# Reading the interface of a minibinder against a BamE domain

A tyrosine on an exposed strand marks this site, offering a binder both its backbone for pairing and its ring for packing. It belongs to our target, the outer membrane protein assembly factor BamE domain-containing protein.

Target sequence: MIGSMKTLFMAVVMTAMVGCATVGKDFATHNVDQIQIGETTRADIQEMFGEPWRTGIEDGKRTWTYGKYKWSAFGDAETTDLVVRFNQDGTVSSYVYNTTE

Starting minibinder, 79 residues: GKRYYYIKKVEKVGDNRYEVFFYEYDEDEGRPRWYLKAVAENPKEMLQILKDNGILEKIKLAASEKNYEEFKKFLKELQ

The predicted pose of the binder on its target:
Amino acid sequence: MIGSMKTLFMAVVMTAMVGCATVGKDFATHNVDQIQIGETTRADIQEMFGEPWRTGIEDGKRTWTYGKYKWSAFGDAETTDLVVRFNQDGTVSSYVYNTTE
Amino acid sequence: GKRYYYIKKVEKVGDNRYEVFFYEYDEDEGRPRWYLKAVAENPKEMLQILKDNGILEKIKLAASEKNYEEFKKFLKELQ
């Protein structure tokens, strides 16, 4: 029995217990290796991955977050996250990529 | 569950590209099942993104003690 599904962010559907559920949006993870620090821009990131799932500001710099969580009653949960942080000139200053393989 | 990170590798790939690779450990799983890659322009930016994402405070020393020493050397470039 799976209780509250505490790791399920944003409960896309209050009844997301019908076999498989996806929270967030699929994004092109194969493009992550193409990010060039100090050169790739916000426009490039949007072209590579589409609209970010979430935007924010951390310590004075813009951040864009891409994330997908796939839950399945029949298999292991899959997660993939990308957080991109931008310089004021719009180039990528850093990123964190996390995946379950 | 609570996340913990073991440092797998620390690299300076060029003047403006620093990479740290982590195994991500969930205390409920009993062994690492995820990996995490952080890439930053400089050591200060690396520290900031690791801090902002809750990674920095969760780094464990156990199996990656020498890689942690390399990470600490990496951090000293901030001084």
């Amino acid at each position: 029995m799976i209780g509250s599904m505490k790791t399920l962010f944003m409960a896309v559907v209050m009844t997301a217990m019908v076999g498989c559920a996806t929270v967030g949006k699929d994004f092109a993870t194969h493009n992550v290796d193409q990010i060039q620090i100090g050169e790739t821009t916000r426009a490039d990131i949007q072209e590579m991955f589409g609209e970010p799932w979430r935007t924010g500001i951390e310590d004075g710099k813009r951040t864009w977050t891409y994330g997908k969580y796939k839950w399945s009653a029949f298999g292991d949960a899959e997660t993939t996250d990308l957080v991109v942080r931008f310089n004021q000139d719009g180039t990528v200053s850093s990123y964190v990529y996390n995946t379950t393989e | 569950g609570k996340r913990y990170y073991y440092i797998k590798k620390v690299e300076k790939v060029g003047d403006n590209r620093y990479e740290v690779f982590f195994y991500e450990y969930d205390e409920d799983e009993g062994r690492p099942r995820w990996y995490l890659k952080a890439v930053a322009e400089n050591p200060k930016e690396m520290l900031q993104i690791l801090k902002d994402n809750g990674i920095l405070e969760k780094i464990k020393l156990a199996a990656s003690e020498k890689n942690y020493e390399e990470f600490k050397k990496f951090l000293k470039e901030l001084q």

Every structure and binding outcome here is computed, and none is measured.

The binder's third strand runs along the target's S93 to T99 stretch, and its first helix lies near target D59, K61 and R85. Each step applies its swaps to the incumbent, the best design so far.

## Step 1: Y35T + E45K

Binder Y35 pairs its backbone with target T99 and rests against E101. In the helix, binder E45 forms salt bridges with target K61 and R85 and a hydrogen bond with S93. Predicted binding verdict: greatly worsened, so the start remains the incumbent.

T35 keeps the backbone pairing, while K45 reaches target N87 but forms neither salt bridge. A lysine beside positive target residues is a plausible culprit, though the swaps aren't separated.

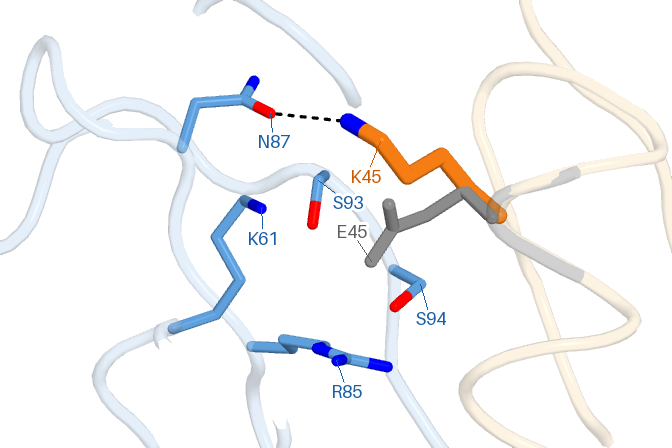
E45K beside target K61, R85, N87 and S93, with the old side chain gray, the new one orange and target residues blue. These views use one predicted model apiece and draw its polar contacts as dashes; the discussion ignores those that don't recur across predictions.

## Step 2: Q48K + K51R

Both sit in the binder's first helix, where Q48 leans on target D59 and K51 has no lasting contact. Modeling suggests that the binder gains affinity, and this becomes the incumbent.

K48 and R51 each form a salt bridge with target D59, and binder E45 and I49 gain packing against target S94 and R85, respectively. Positive charge probably suits this acidic patch, but the credit belongs to the pair.

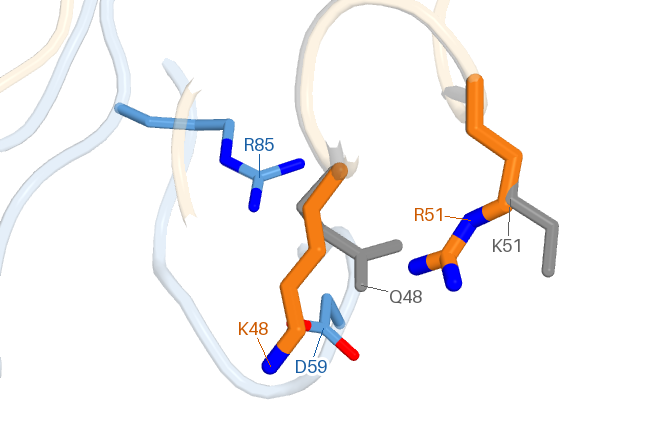
Q48K + K51R with target D59 and R85.

## Step 3: L36Y

Binder L36, on the third strand, lies across target V96 and N98. With tyrosine there, the complex is expected to be about as stable as before, and the incumbent stays.

Y36 touches N98 but leaves V96, and binder R17 loses its hydrogen bond to target Y95. Apparently these losses are cheap, or the ring makes up for them.

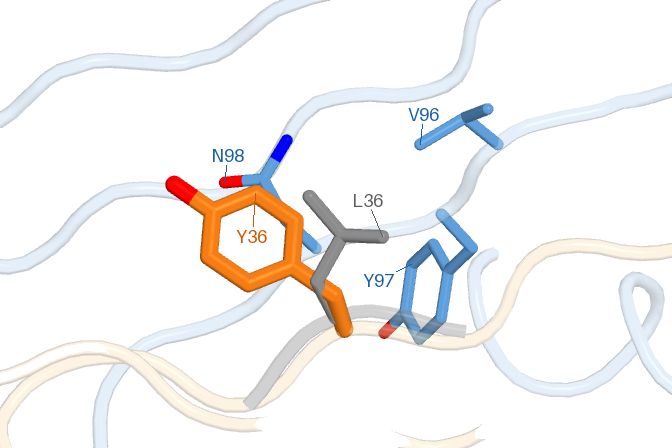
L36Y with target V96, Y97 and N98.

## Step 4: E45D + I49N

Binder E45 bridges to target K61 and R85, while I49, a helical turn away, covers target R85 and S94 through V96. The resulting binder is predicted to be far looser than the incumbent.

No reliable bound arrangement emerges. Aspartate may fall short of the positive residues, and asparagine may spoil a hydrophobic contact; either could be responsible.

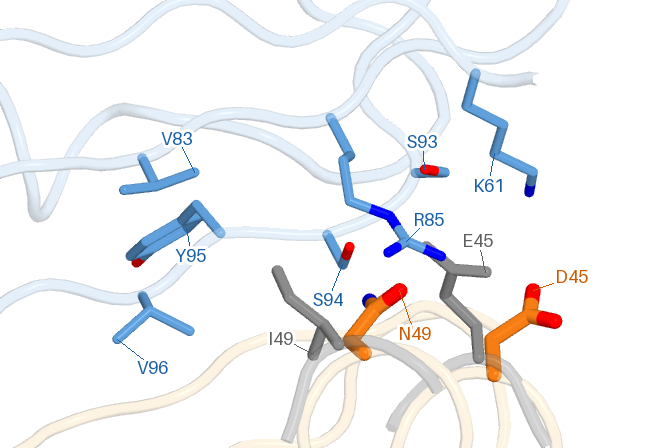
E45D + I49N laid onto the earlier design's pose, with target K61, R85, S94, Y95 and V96.

## Step 5: E41N

Binder E41, in the loop after the third strand, rests on target I37 and S93 and pairs its backbone with S93. With asparagine in place, the modeled binder holds the target much more loosely.

N41 keeps the backbone bond and I37 but stops packing against S93, and binder R51 loses its bridge to target D59. These modest changes don't fully explain so large a drop.

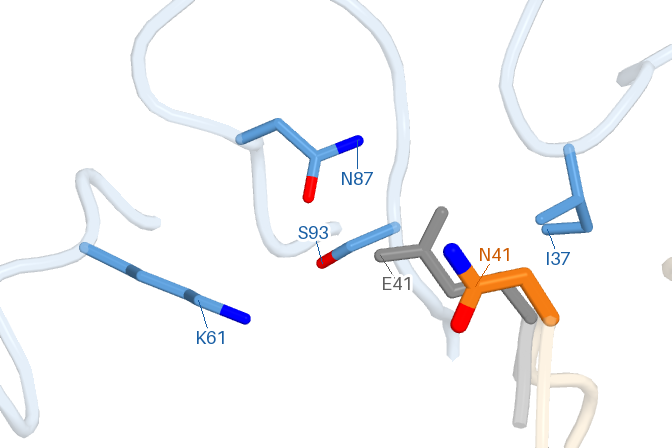
E41N with target I37, K61, N87 and S93.

## Step 6: W34Y + E41N

Binder W34, on the third strand, lies against target T99 and T100, while E41 meets I37 and S93 at the opposite end. Honestly, this mutant looks like a long step backward in the prediction.

Its placement is too uncertain to read contacts. E41N is already costly alone, so the smaller ring's effect is unknown.

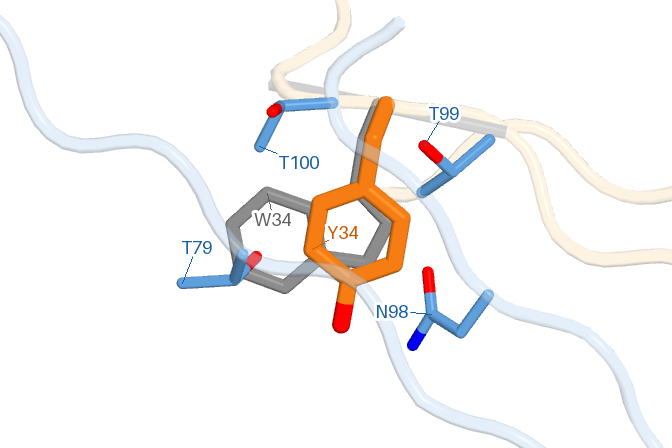
W34Y laid onto the earlier design's pose, with target T79, N98, T99 and T100.

## Step 7: L36K

This swap puts a charge where the binder's leucine covers target V96 and N98. Computed binding verdict: worsened.

K36 touches only N98, and binder R51 loses its bridge to target D59. Tyrosine also gives up V96 without an evident penalty, so the likelier problem is charge in a partly hydrophobic spot.

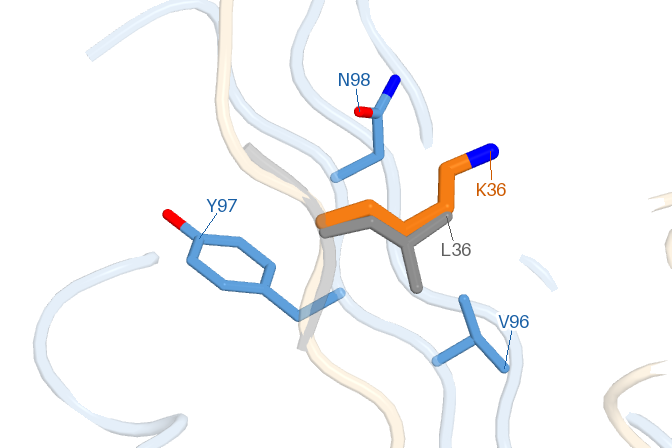
L36K with target V96, Y97 and N98.

## Step 8: Y35M + A40L

On the binder's third strand, Y35 pairs with and rests on target T99, while A40 just grazes I37, S93 and S94. Modeling suggests a large loss of affinity.

The variant cannot be placed with confidence. Leucine may crowd the paired strands, or the ring may be missed.

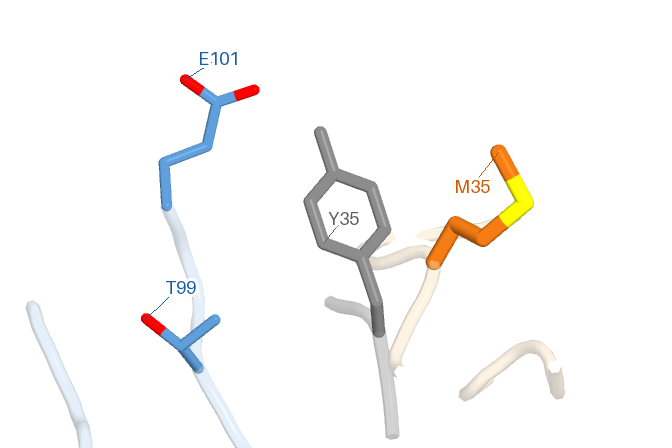
Y35M laid onto the earlier design's pose, with target T99 and E101.

## Step 9: E41K

Here the charge reverses on the binder loop residue that meets target I37 and S93. Assuming the binder acquires E41K, the complex is predicted to be far less stable.

There is no trustworthy structure to inspect. Together with E41N, this suggests that glutamate's charge or shape matters, even without a salt bridge.

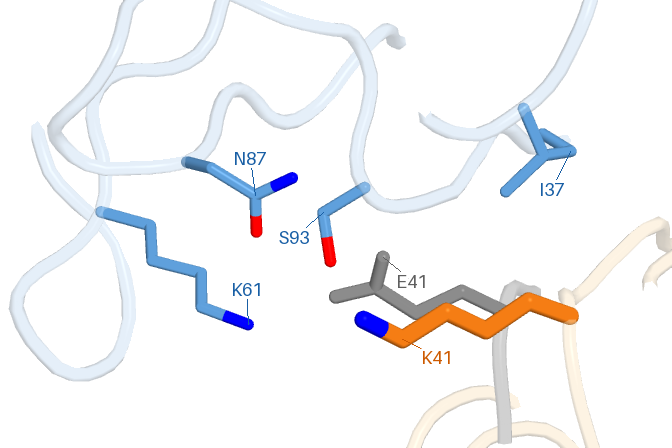
E41K with target I37, K61, N87 and S93.

## Step 10: R33M + E41D

Binder R33, early in the third strand, only brushes target T100, and E41 sits against I37 and S93. This pair gives a far looser predicted binder than the incumbent.

The bound geometry is unresolved. Aspartate keeps the charge, so side-chain length may matter at position 41, but R33M clouds that inference.

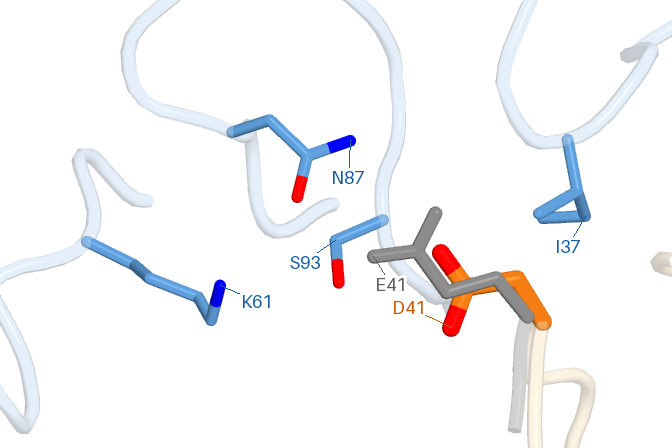
E41D with target I37, K61, N87 and S93.

## Step 11: E45A

Binder E45 forms salt bridges with target K61 and R85 and hydrogen bonds with S93 and S94. Once it becomes alanine, the binder is expected to hold the target more loosely.

A45 hardly reaches the serines, and binder R51 loses target D59, although binder E41 gains a hydrogen bond to S93. This lone swap suggests that the carboxylate earns its place in a positive, polar patch.

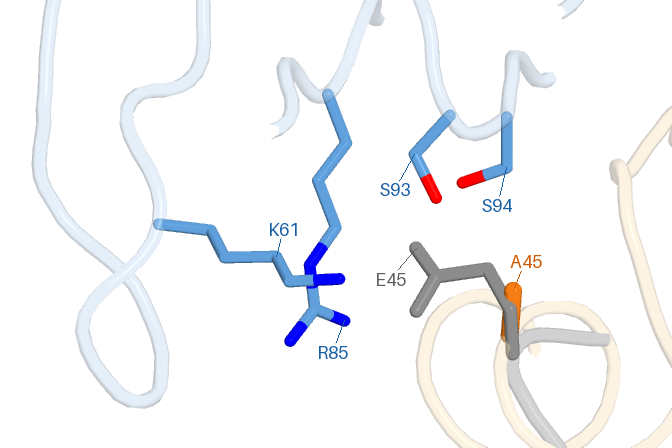
E45A with target K61, R85, S93 and S94.

## Step 12: R17K + E45H

Binder R17, on the second strand, hydrogen bonds to target Y95 and the I35 backbone, while E45 engages K61 and R85. Frankly, the modeled mutant looks like a major setback.

No dependable pose comes out. Histidine cannot supply the negative charge, and lysine has fewer hydrogen bond donors than arginine, so both may contribute.

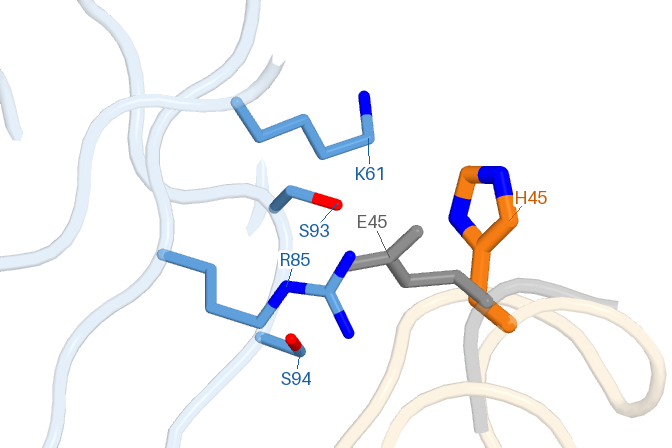
E45H with target K61, R85, S93 and S94.

## Step 13: P32V

Binder P32, at the start of the third strand, makes no persistent target contact. Predicted binding verdict: improved, so P32V joins Q48K + K51R in the incumbent.

V32 makes no lasting contact either. However, binder Y35, A38 and K48 now pack against target Y97, V96 and R85, respectively, while R17 loses its hydrogen bonds and I49 leaves R85. Valine favors strands and has the backbone NH that proline lacks, so it may help the strand settle.

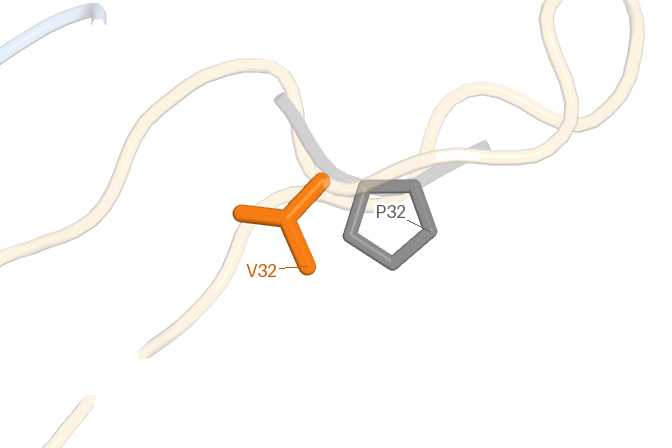
P32V with the old binder laid onto the new pose and no target residue close enough to draw.

## Step 14: L36Y + E41N

Binder L36 covers target V96 and N98, and E41 now hydrogen bonds to target N87 besides meeting I37 and S93. Modeling suggests that the binder loses affinity.

Y36 keeps only V96, N41 lacks the N87 bond, and the new packing by binder A38 and K48 disappears. The earlier single swaps make E41N the likelier cause.

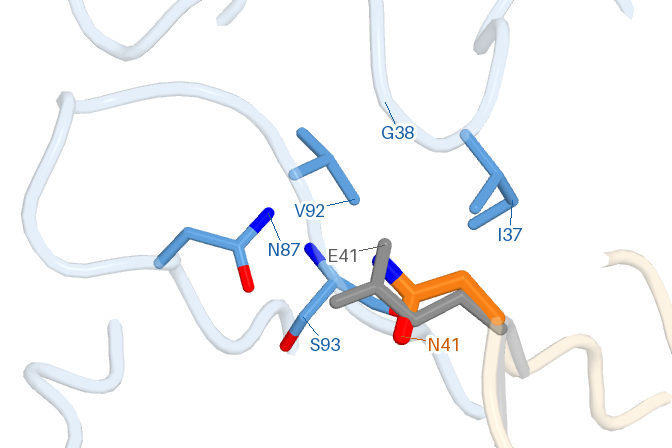
E41N with target I37, N87, V92 and S93.

## Step 15: W34Y + E41N

This pair returns on the V32 background, where binder W34 hydrogen bonds to target N98 and spans N98 to T100, and E41 reaches N87. With both swaps, the complex is expected to be much less stable.

Y34 shifts to target T79 and T100, and N41 keeps only I37 and the S93 backbone bond. Both ends of the strand seem to suffer, despite a new bridge from binder R31 to target D76.

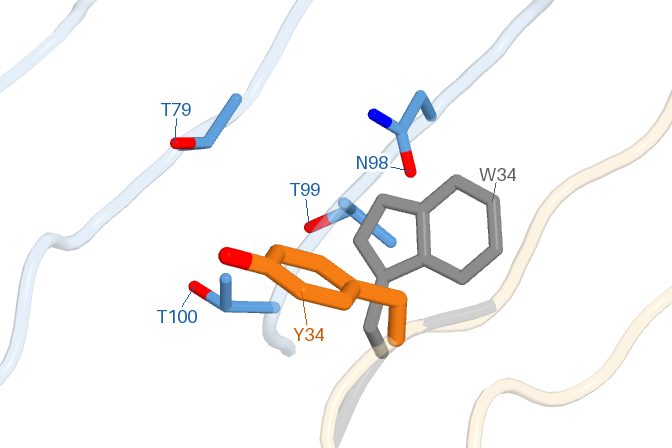
W34Y with target T79, N98, T99 and T100.

## Step 16: Y25I + E41N

Binder Y25, on the second strand, has no regular target partner, whereas E41 meets I37, N87 and S93. The result is a far looser computed binder than the incumbent.

I25 also stays off the target, and N41 loses the N87 bond and S93 packing. The bridge from binder R33 to target D76 goes too. E41N could account for the drop, leaving Y25I's share unclear.

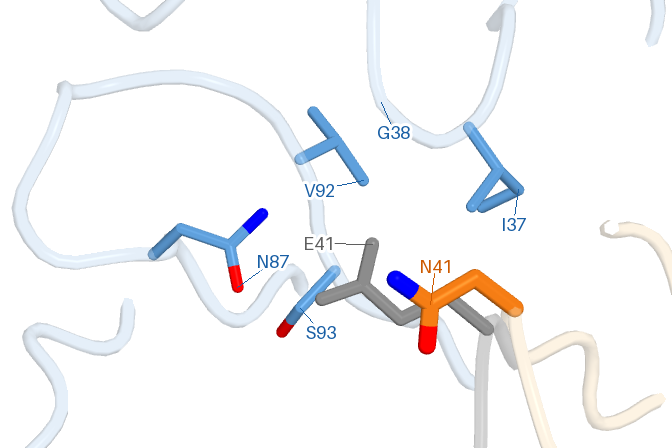
E41N with target I37, G38, N87 and S93.

## Step 17: Y35L + E41P

Binder Y35 rests on target Y97 and T99, and E41 bonds to N87 and the S93 backbone. With these swaps made, the binder is predicted to bind more loosely.

L35 keeps T99 but loses Y97, and P41 touches only I37. Proline cannot donate a backbone hydrogen bond, which may explain the lost pairing. Asparagine keeps that pairing and still fares badly, so the missing glutamate probably matters too.

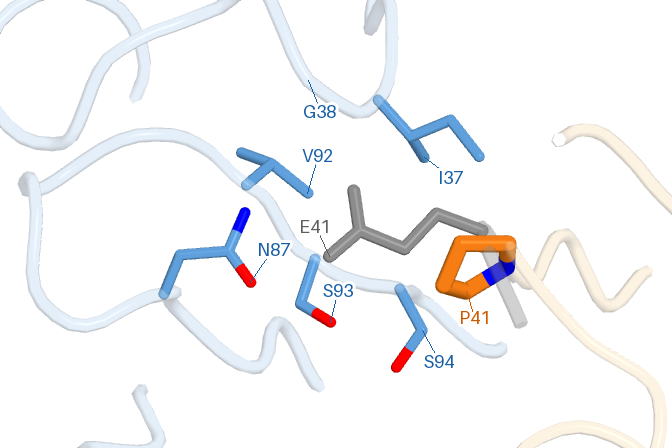
E41P with target I37, N87, S93 and S94.

## Step 18: Y35R + L36F

These binder neighbors cover alternating target residues: Y35 takes Y97 and T99, and L36 takes V96 and N98. Honestly, the prediction looks like a wash, and the incumbent stays.

R35 keeps the T99 pairing and bonds to the backbone of target E101, while F36 preserves leucine's contacts. Gains such as a bridge from binder R3 to target D76 may offset packing lost by binder W34 and A38.

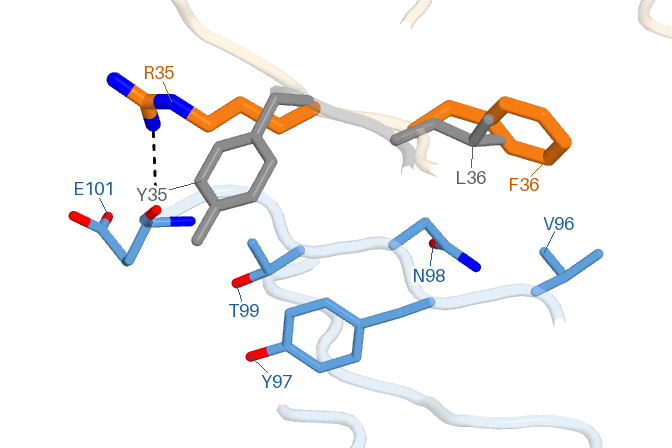
Y35R + L36F with target V96, Y97, N98, T99 and E101.

## Step 19: V39F

Binder V39, on the third strand, nestles against target I37 and Y95 and pairs with the Y95 backbone. Computed binding verdict: greatly worsened.

No convincing complex is obtained. The phenyl ring is probably too large for this space and pushes the strands apart.

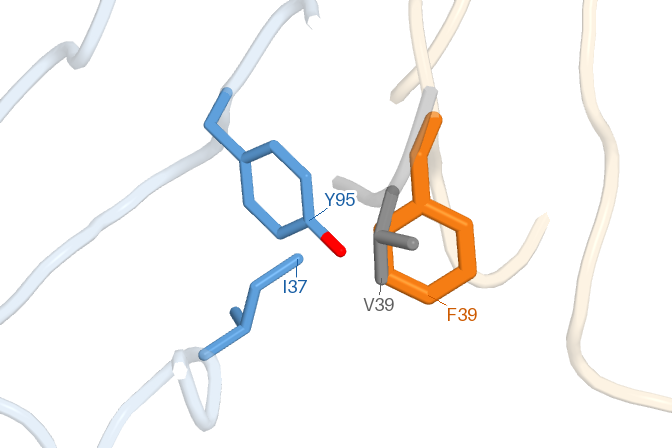
V39F with target I37 and Y95.

## The best design: P32V + Q48K + K51R

The step 13 incumbent is the overall best, with a confidently modeled interface and better predicted binding than the start.

Final sequence: GKRYYYIKKVEKVGDNRYEVFFYEYDEDEGRVRWYLKAVAENPKEMLKILRDNGILEKIKLAASEKNYEEFKKFLKELQ

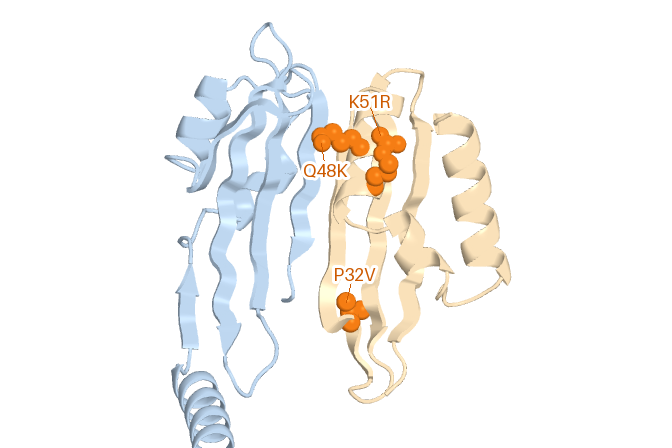
The whole final complex, target pale blue and binder pale orange, with the side chains from P32V + Q48K + K51R as orange spheres.

## What this target wants

The predictions favor a binder strand whose backbone pairs with target T99, Y97, Y95 and S93 through binder positions 35, 37, 39 and 41. They prefer valine to proline at 32, a compact valine at 39 and glutamate at 41, where every variant tried fares worse. Position 36 accepts leucine or an aromatic ring. W34 and Y35 supply packing, though neither is tested alone, and the untested K37 bridges to target D33.

In the helix, the predictions favor complementary charges: glutamate at 45 facing target K61 and R85, and K48 with R51 near the acidic patch. Of that pair, only K48 holds salt bridges in the final model, to target E58 and D59. Binder I49 adds hydrophobic contact with target V96.

The changes to avoid, by these predictions, are losing either glutamate, putting lysine at 36 and placing a bulky ring at 39.